# Binding the arsenical resistance operon repressor with a helical minibinder

The binder covered a mixed surface on the arsenical resistance operon repressor. Helices supplied most of it, with nonpolar side chains lying among polar and charged ones, while neighbouring strands and a loop added lysine, histidine, tyrosine and asparagine.

Target sequence: MSYKELSTILKILSDSSRLEILDLLSCGELCACDLLEHFQFSQPTLSHHMKSLVDNELVTTRKDGNKHWYQLNHAILDDIIQNLNIINTSNQRCVCKNVKSGDC

Starting sequence of the 66-residue binder: SKAARIQDVKDFYLSEIWDALWAIDKVLDNDALGEGEKAARVAALQLLLLQLEREIQEKIQAIRNQ

The binder met this surface with its first helix, where every mutation below lay. Each variant was built on the current lead, the best design up to that point, and compared with it. All structures and effects came from computation, and none was measured in the laboratory.

## 1. I17M/D19T

With I17M/D19T, predicted affinity was far lower than for the starting design. Binder Ile17 had grazed target Gln43, while binder Asp19 had formed a salt bridge with target Lys63 and a hydrogen bond with His68. The variant had no reliable binding pose. Losing the charge may have mattered, but the two mutations were not separated.

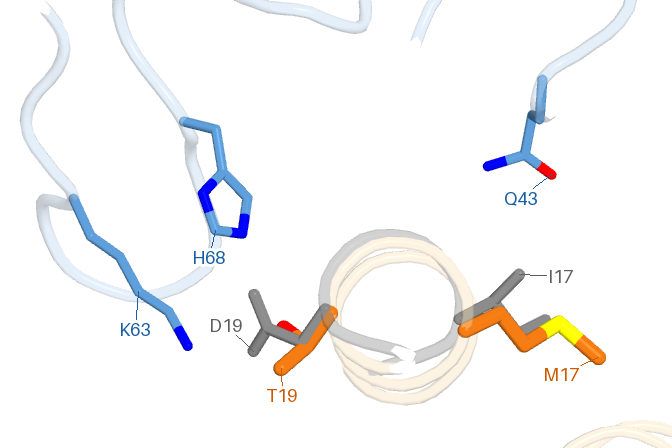
I17M/D19T overlaid on the earlier pose, with old side chains in gray, new ones in orange, and target Gln43, Lys63 and His68 in blue. Only one of the repeated predictions is pictured each time, with dashes for its possible hydrogen bonds; the text counts only contacts that most of the models share.

## 2. D25L

D25L gave higher predicted affinity and became the current lead. The aspartate had hydrogen-bonded to target His48 and rested against Lys51. Leucine lay against Ser47 and Lys51, and binder Trp22 lost its contact with target Tyr70. Nonpolar packing here was apparently worth more than the hydrogen bond.

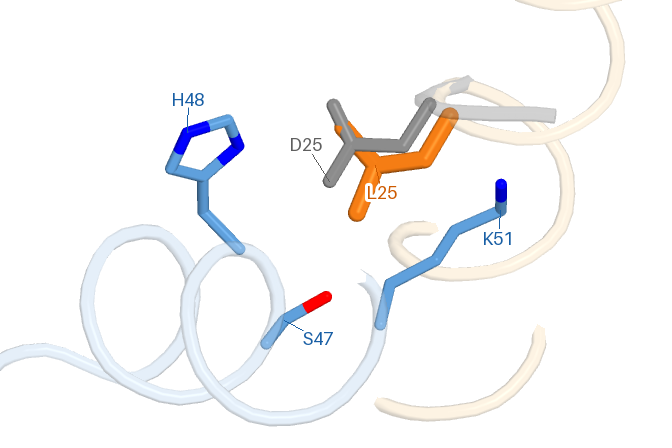
D25L beside target Ser47, His48 and Lys51.

## 3. W22D

Predicted affinity was much lower after W22D. The tryptophan had covered target Met50, Lys51 and Val54, and the variant could not be placed with confidence. A short, charged side chain was probably a poor substitute for a broad ring on this largely nonpolar patch.

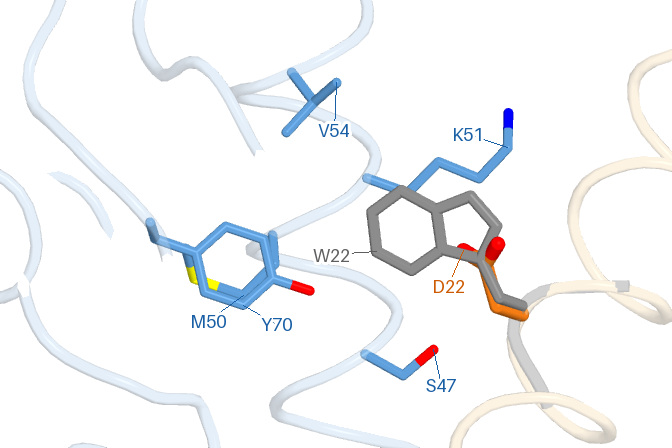
W22D overlaid on the earlier pose, with target Met50, Lys51, Val54 and Tyr70.

## 4. F12Y/I17S

The pair F12Y/I17S raised predicted affinity, and both mutations joined D25L in the current lead. Binder Tyr12 leaned on target Asn66 as phenylalanine had, whereas binder Ser17 turned a marginal contact with target Gln43 into a hydrogen bond. That bond was a plausible source of the gain, though this variant did not isolate it.

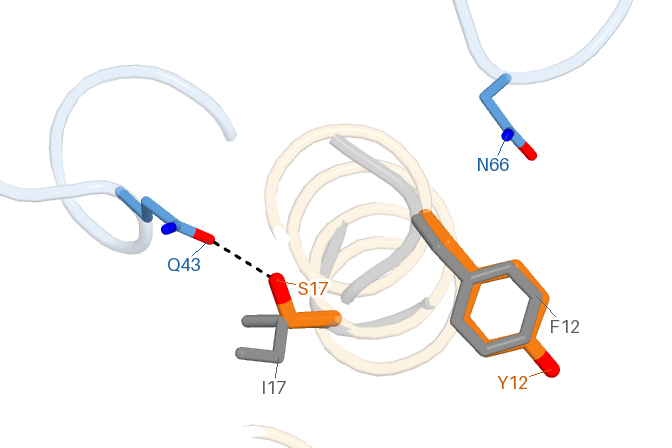
F12Y/I17S with target Gln43 and Asn66.

## 5. L14R

L14R lowered predicted affinity sharply. The leucine had nestled against target Cys33, Leu36 and Gln43, and no dependable complex emerged with arginine. Its length and charge likely suited this partly hydrophobic spot poorly.

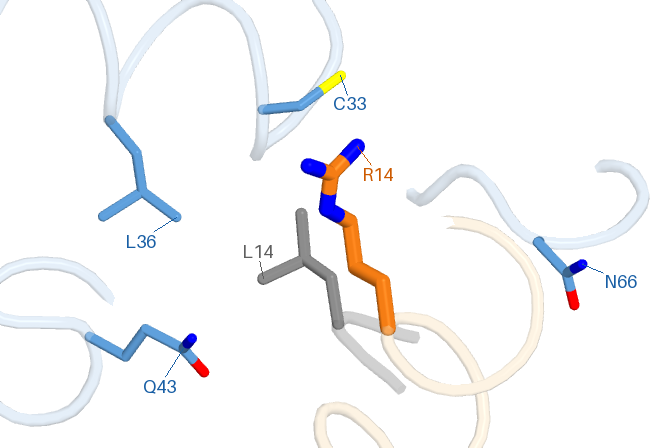
L14R overlaid on the earlier pose, near target Cys33, Leu36 and Gln43.

## 6. D29G

D29G left predicted affinity about the same and was not kept. The aspartate had formed a salt bridge with target Lys51 but also sat near the negative Asp55. Glycine made no lasting contact, so losing both attraction and repulsion may have evened out.

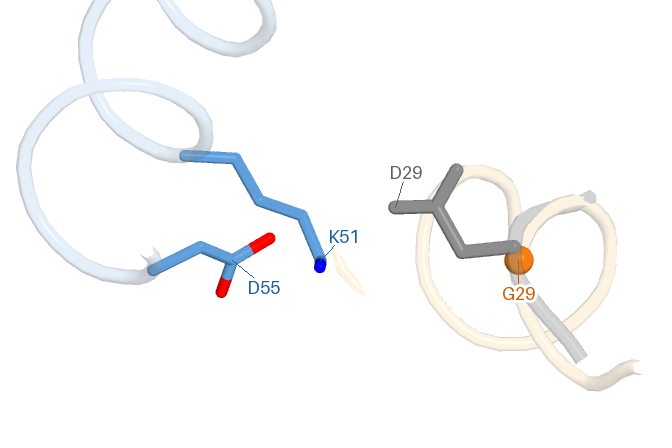
D29G with target Lys51 and Asp55.

## 7. S15Y

The S15Y variant had far lower predicted affinity. The small serine had fitted against Asn66 in a target loop, and with tyrosine the binding pose was uncertain. There may have been too little room for a ring.

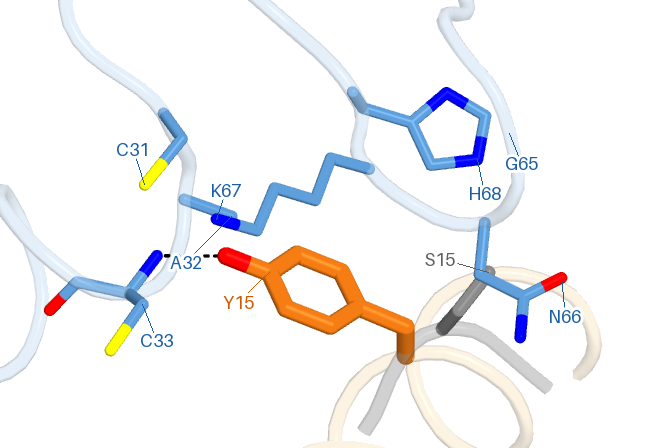
S15Y near target Cys33, Asn66, Lys67 and His68.

## 8. D29Q

For D29Q, predicted affinity was much lower. The aspartate's pairing with target Lys51 gave way to a model with no trustworthy pose. Because glycine had removed the same charge harmlessly, the contacts did not explain this result.

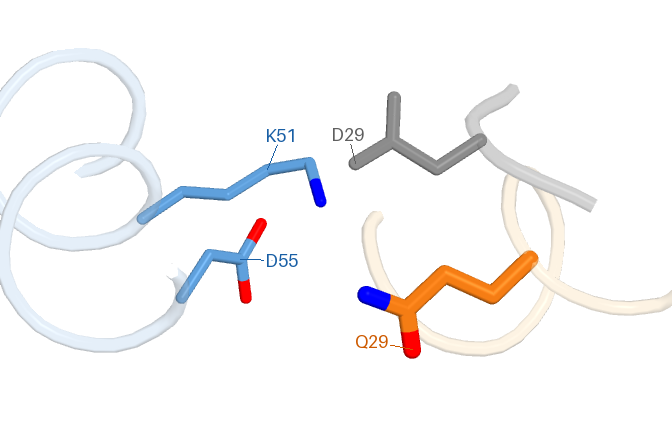
D29Q beside target Lys51 and Asp55.

## 9. D19L/K26W

Together, D19L/K26W drove predicted affinity far lower. Leucine could not reproduce the polar bonds from binder Asp19 to target Lys63 and His68, and tryptophan added bulk where binder Lys26 had met target Lys51. The complex was not confidently modelled, and either mutation could have been responsible.

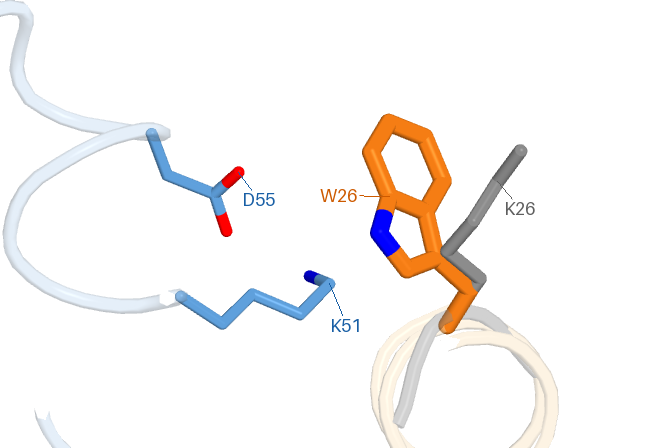
K26W overlaid on the earlier pose, with target Lys51 and Asp55.

## 10. L21N

L21N produced far higher predicted affinity and was carried into the current lead. Asparagine preserved the leucine's packing against target Gln43 and Pro44 and added a hydrogen bond to Gln43. Binder Trp18 also gained contacts with target Leu36 and Gln43, including a backbone hydrogen bond to the latter. An amide of similar size to leucine thus seemed to satisfy the glutamine and help seat the helix.

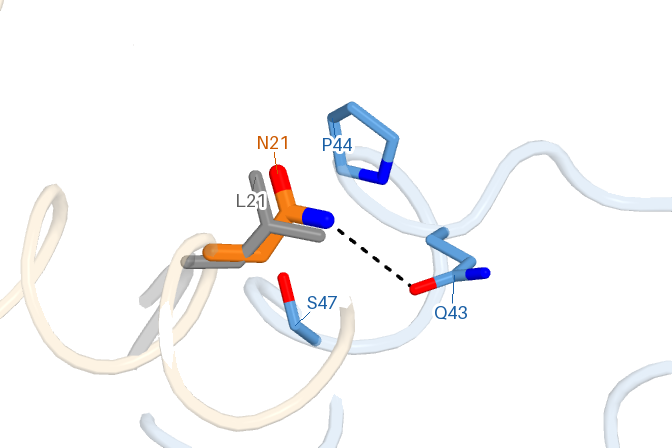
L21N with target Gln43, Pro44 and Ser47.

## 11. K26E

Predicted affinity was essentially unchanged by K26E, so the current lead retained Lys26. Both side chains only brushed target Lys51, probably too lightly for the charge reversal to matter.

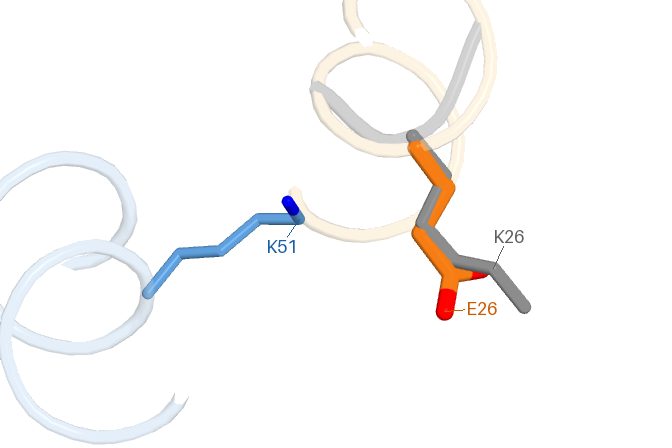
K26E beside target Lys51.

## 12. W22G

W22G made predicted affinity much lower. The tryptophan had spanned target Met50, Lys51, Val54 and Tyr70, and without it no convincing pose was found. Glycine offered nothing to cover that patch and may also have loosened the helix.

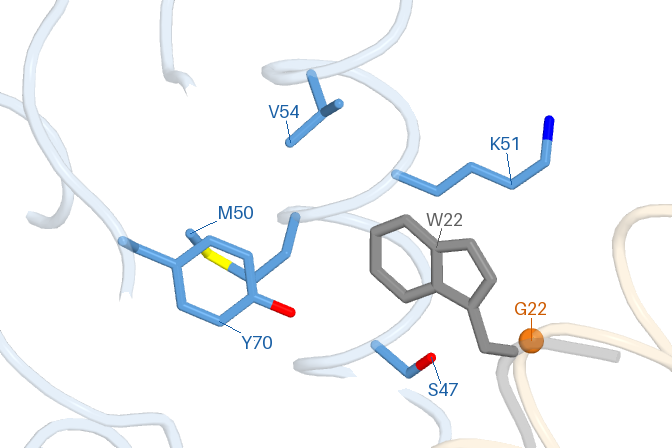
W22G with target Met50, Lys51, Val54 and Tyr70.

## 13. Y12W/L25I

Far lower predicted affinity followed Y12W/L25I. Yet binder position 12 still skimmed target Asn66, and isoleucine met target Ser47, His48 and Lys51 as leucine had. Binder Lys26 even gained packing against target Lys51. The contacts therefore neither explained the loss nor pointed to one mutation.

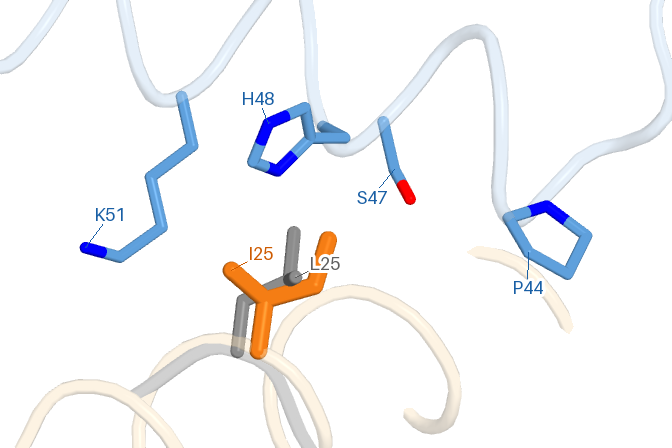
L25I among target Ser47, His48 and Lys51.

## 14. S17L

With S17L, predicted affinity dropped steeply. The serine's hydrogen bond to target Gln43 became a glancing contact. Binder Trp18, Asn21 and Trp22 also lost packing against target Leu36, Gln43 and Tyr70, respectively. This single mutation suggested that a small polar residue here supported the fit of the wider interface.

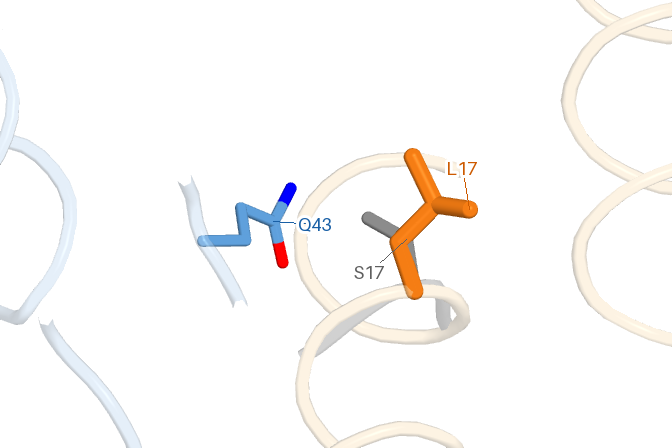
S17L beside target Gln43.

## 15. D19A

D19A lowered predicted affinity. Alanine gave up the salt bridge to target Lys63 and the hydrogen bond to His68, which it scarcely reached, and binder Asn21 lost packing against target Gln43. New hydrogen bonds between binder Ser15 and target His68 may have compensated in part.

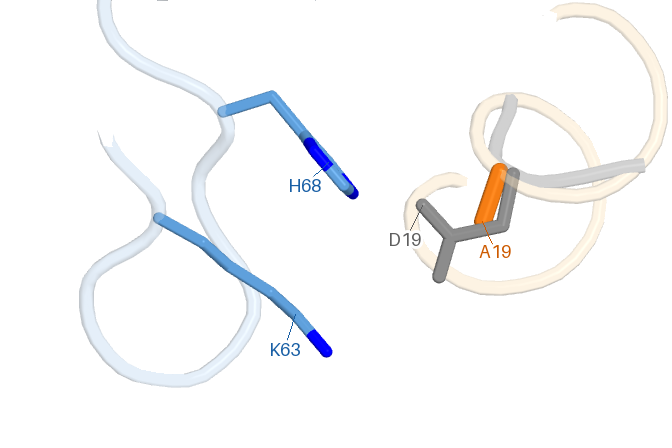
D19A with target Lys63 and His68.

## 16. L25N

Predicted affinity was lower for L25N. Asparagine stayed against target His48 and Lys51 but exchanged packing on Ser47 for a hydrogen bond, while binder Lys26 settled against target Lys51. As with the original aspartate, a polar bond appeared to be worth less here than leucine's nonpolar surface.

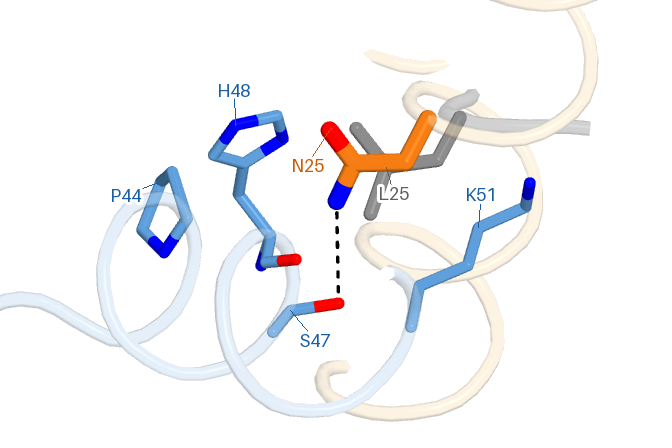
L25N near target Ser47, His48 and Lys51.

## 17. D19H/N21I

The combination D19H/N21I had much lower predicted affinity. It removed both the carboxylate that engaged target Lys63 and His68 and the amide that bonded to target Gln43, leaving no credible pose. Both losses may have contributed.

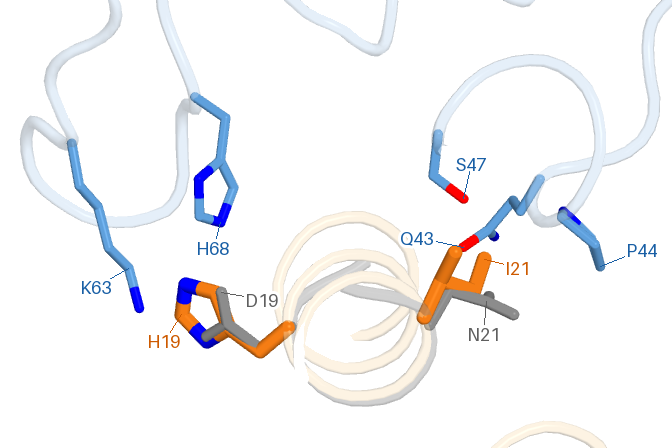
D19H/N21I overlaid on the earlier pose, with target Gln43, Pro44, Lys63 and His68.

## 18. S15R

S15R sent predicted affinity far lower. Serine had sat against target Asn66, whereas the arginine variant could not be reliably positioned. Crowding would account for both this result and the tyrosine one.

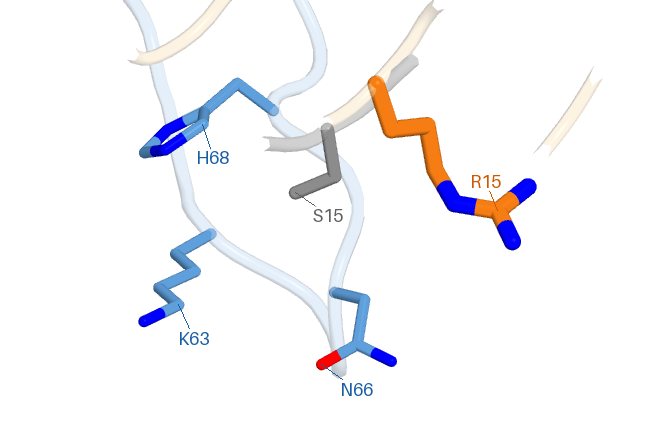
S15R near target Lys63, Asn66 and His68.

## 19. W22Q

After W22Q, predicted affinity was much lower. Glutamine hydrogen-bonded to the side chain and backbone of target Ser47 but abandoned the packing against Met50, Lys51, Val54 and Tyr70. Binder Trp18 and Asn21 also stopped packing against target Gln43. Polar bonds apparently could not replace the large ring.

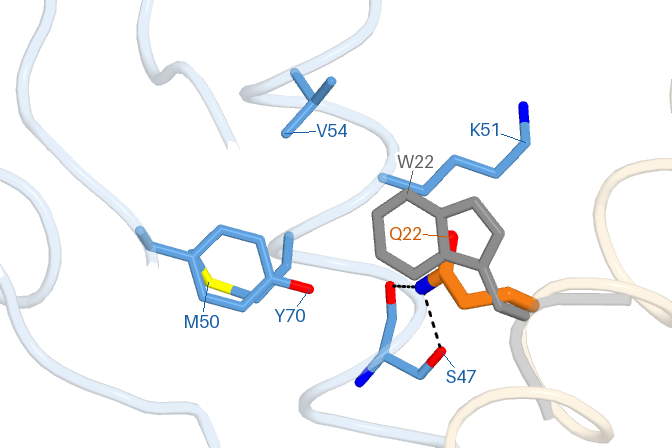
W22Q with target Ser47, Met50, Lys51, Val54 and Tyr70.

## What this target wants from a binder

The best design overall was variant 10, which carried F12Y/I17S/L21N/D25L. Its interface was confidently modelled, and its predicted affinity was far higher than that of the starting design.

Final sequence: SKAARIQDVKDYYLSESWDANWAILKVLDNDALGEGEKAARVAALQLLLLQLEREIQEKIQAIRNQ

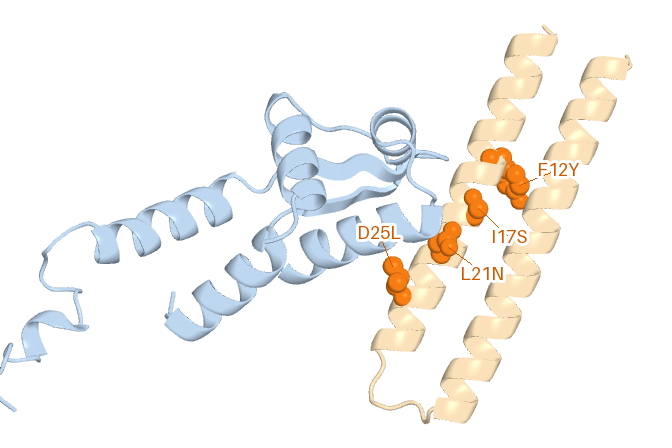
The final complex, with the target in pale blue, the binder in pale orange and side chains that differ from the start as orange spheres.

The predictions favored a nonpolar core along one binder helix. Binder Trp18, never mutated, lay among target Ala32, Leu36, Gln43, Leu46, Ser47, Met50, His68 and Tyr70, and hydrogen-bonded to Tyr70. Around it, the preferred binder residues were Leu14 against target Cys33 and Leu36, Trp22 over target Met50 and Val54, and Leu25 along target Ser47, His48 and Lys51.

Beside that core, the models favored matched polar groups: binder Ser17 and Asn21 for target Gln43, and binder Asp19 for target Lys63 and His68. Binder Asp11 also formed a salt bridge with target Lys67, although its contribution was not tested.

The changes to avoid, by these predictions, were bulk at binder position 15, arginine at 14, leucine at 17, loss of the carboxylate at 19, smaller nonaromatic residues at 22 and short polar ones at 25. Glutamate at 26 and glycine at 29 were tolerated, but glutamine at 29 was not. Overall, new hydrogen bonds were favored where they preserved the packing, and disfavored where they took its place.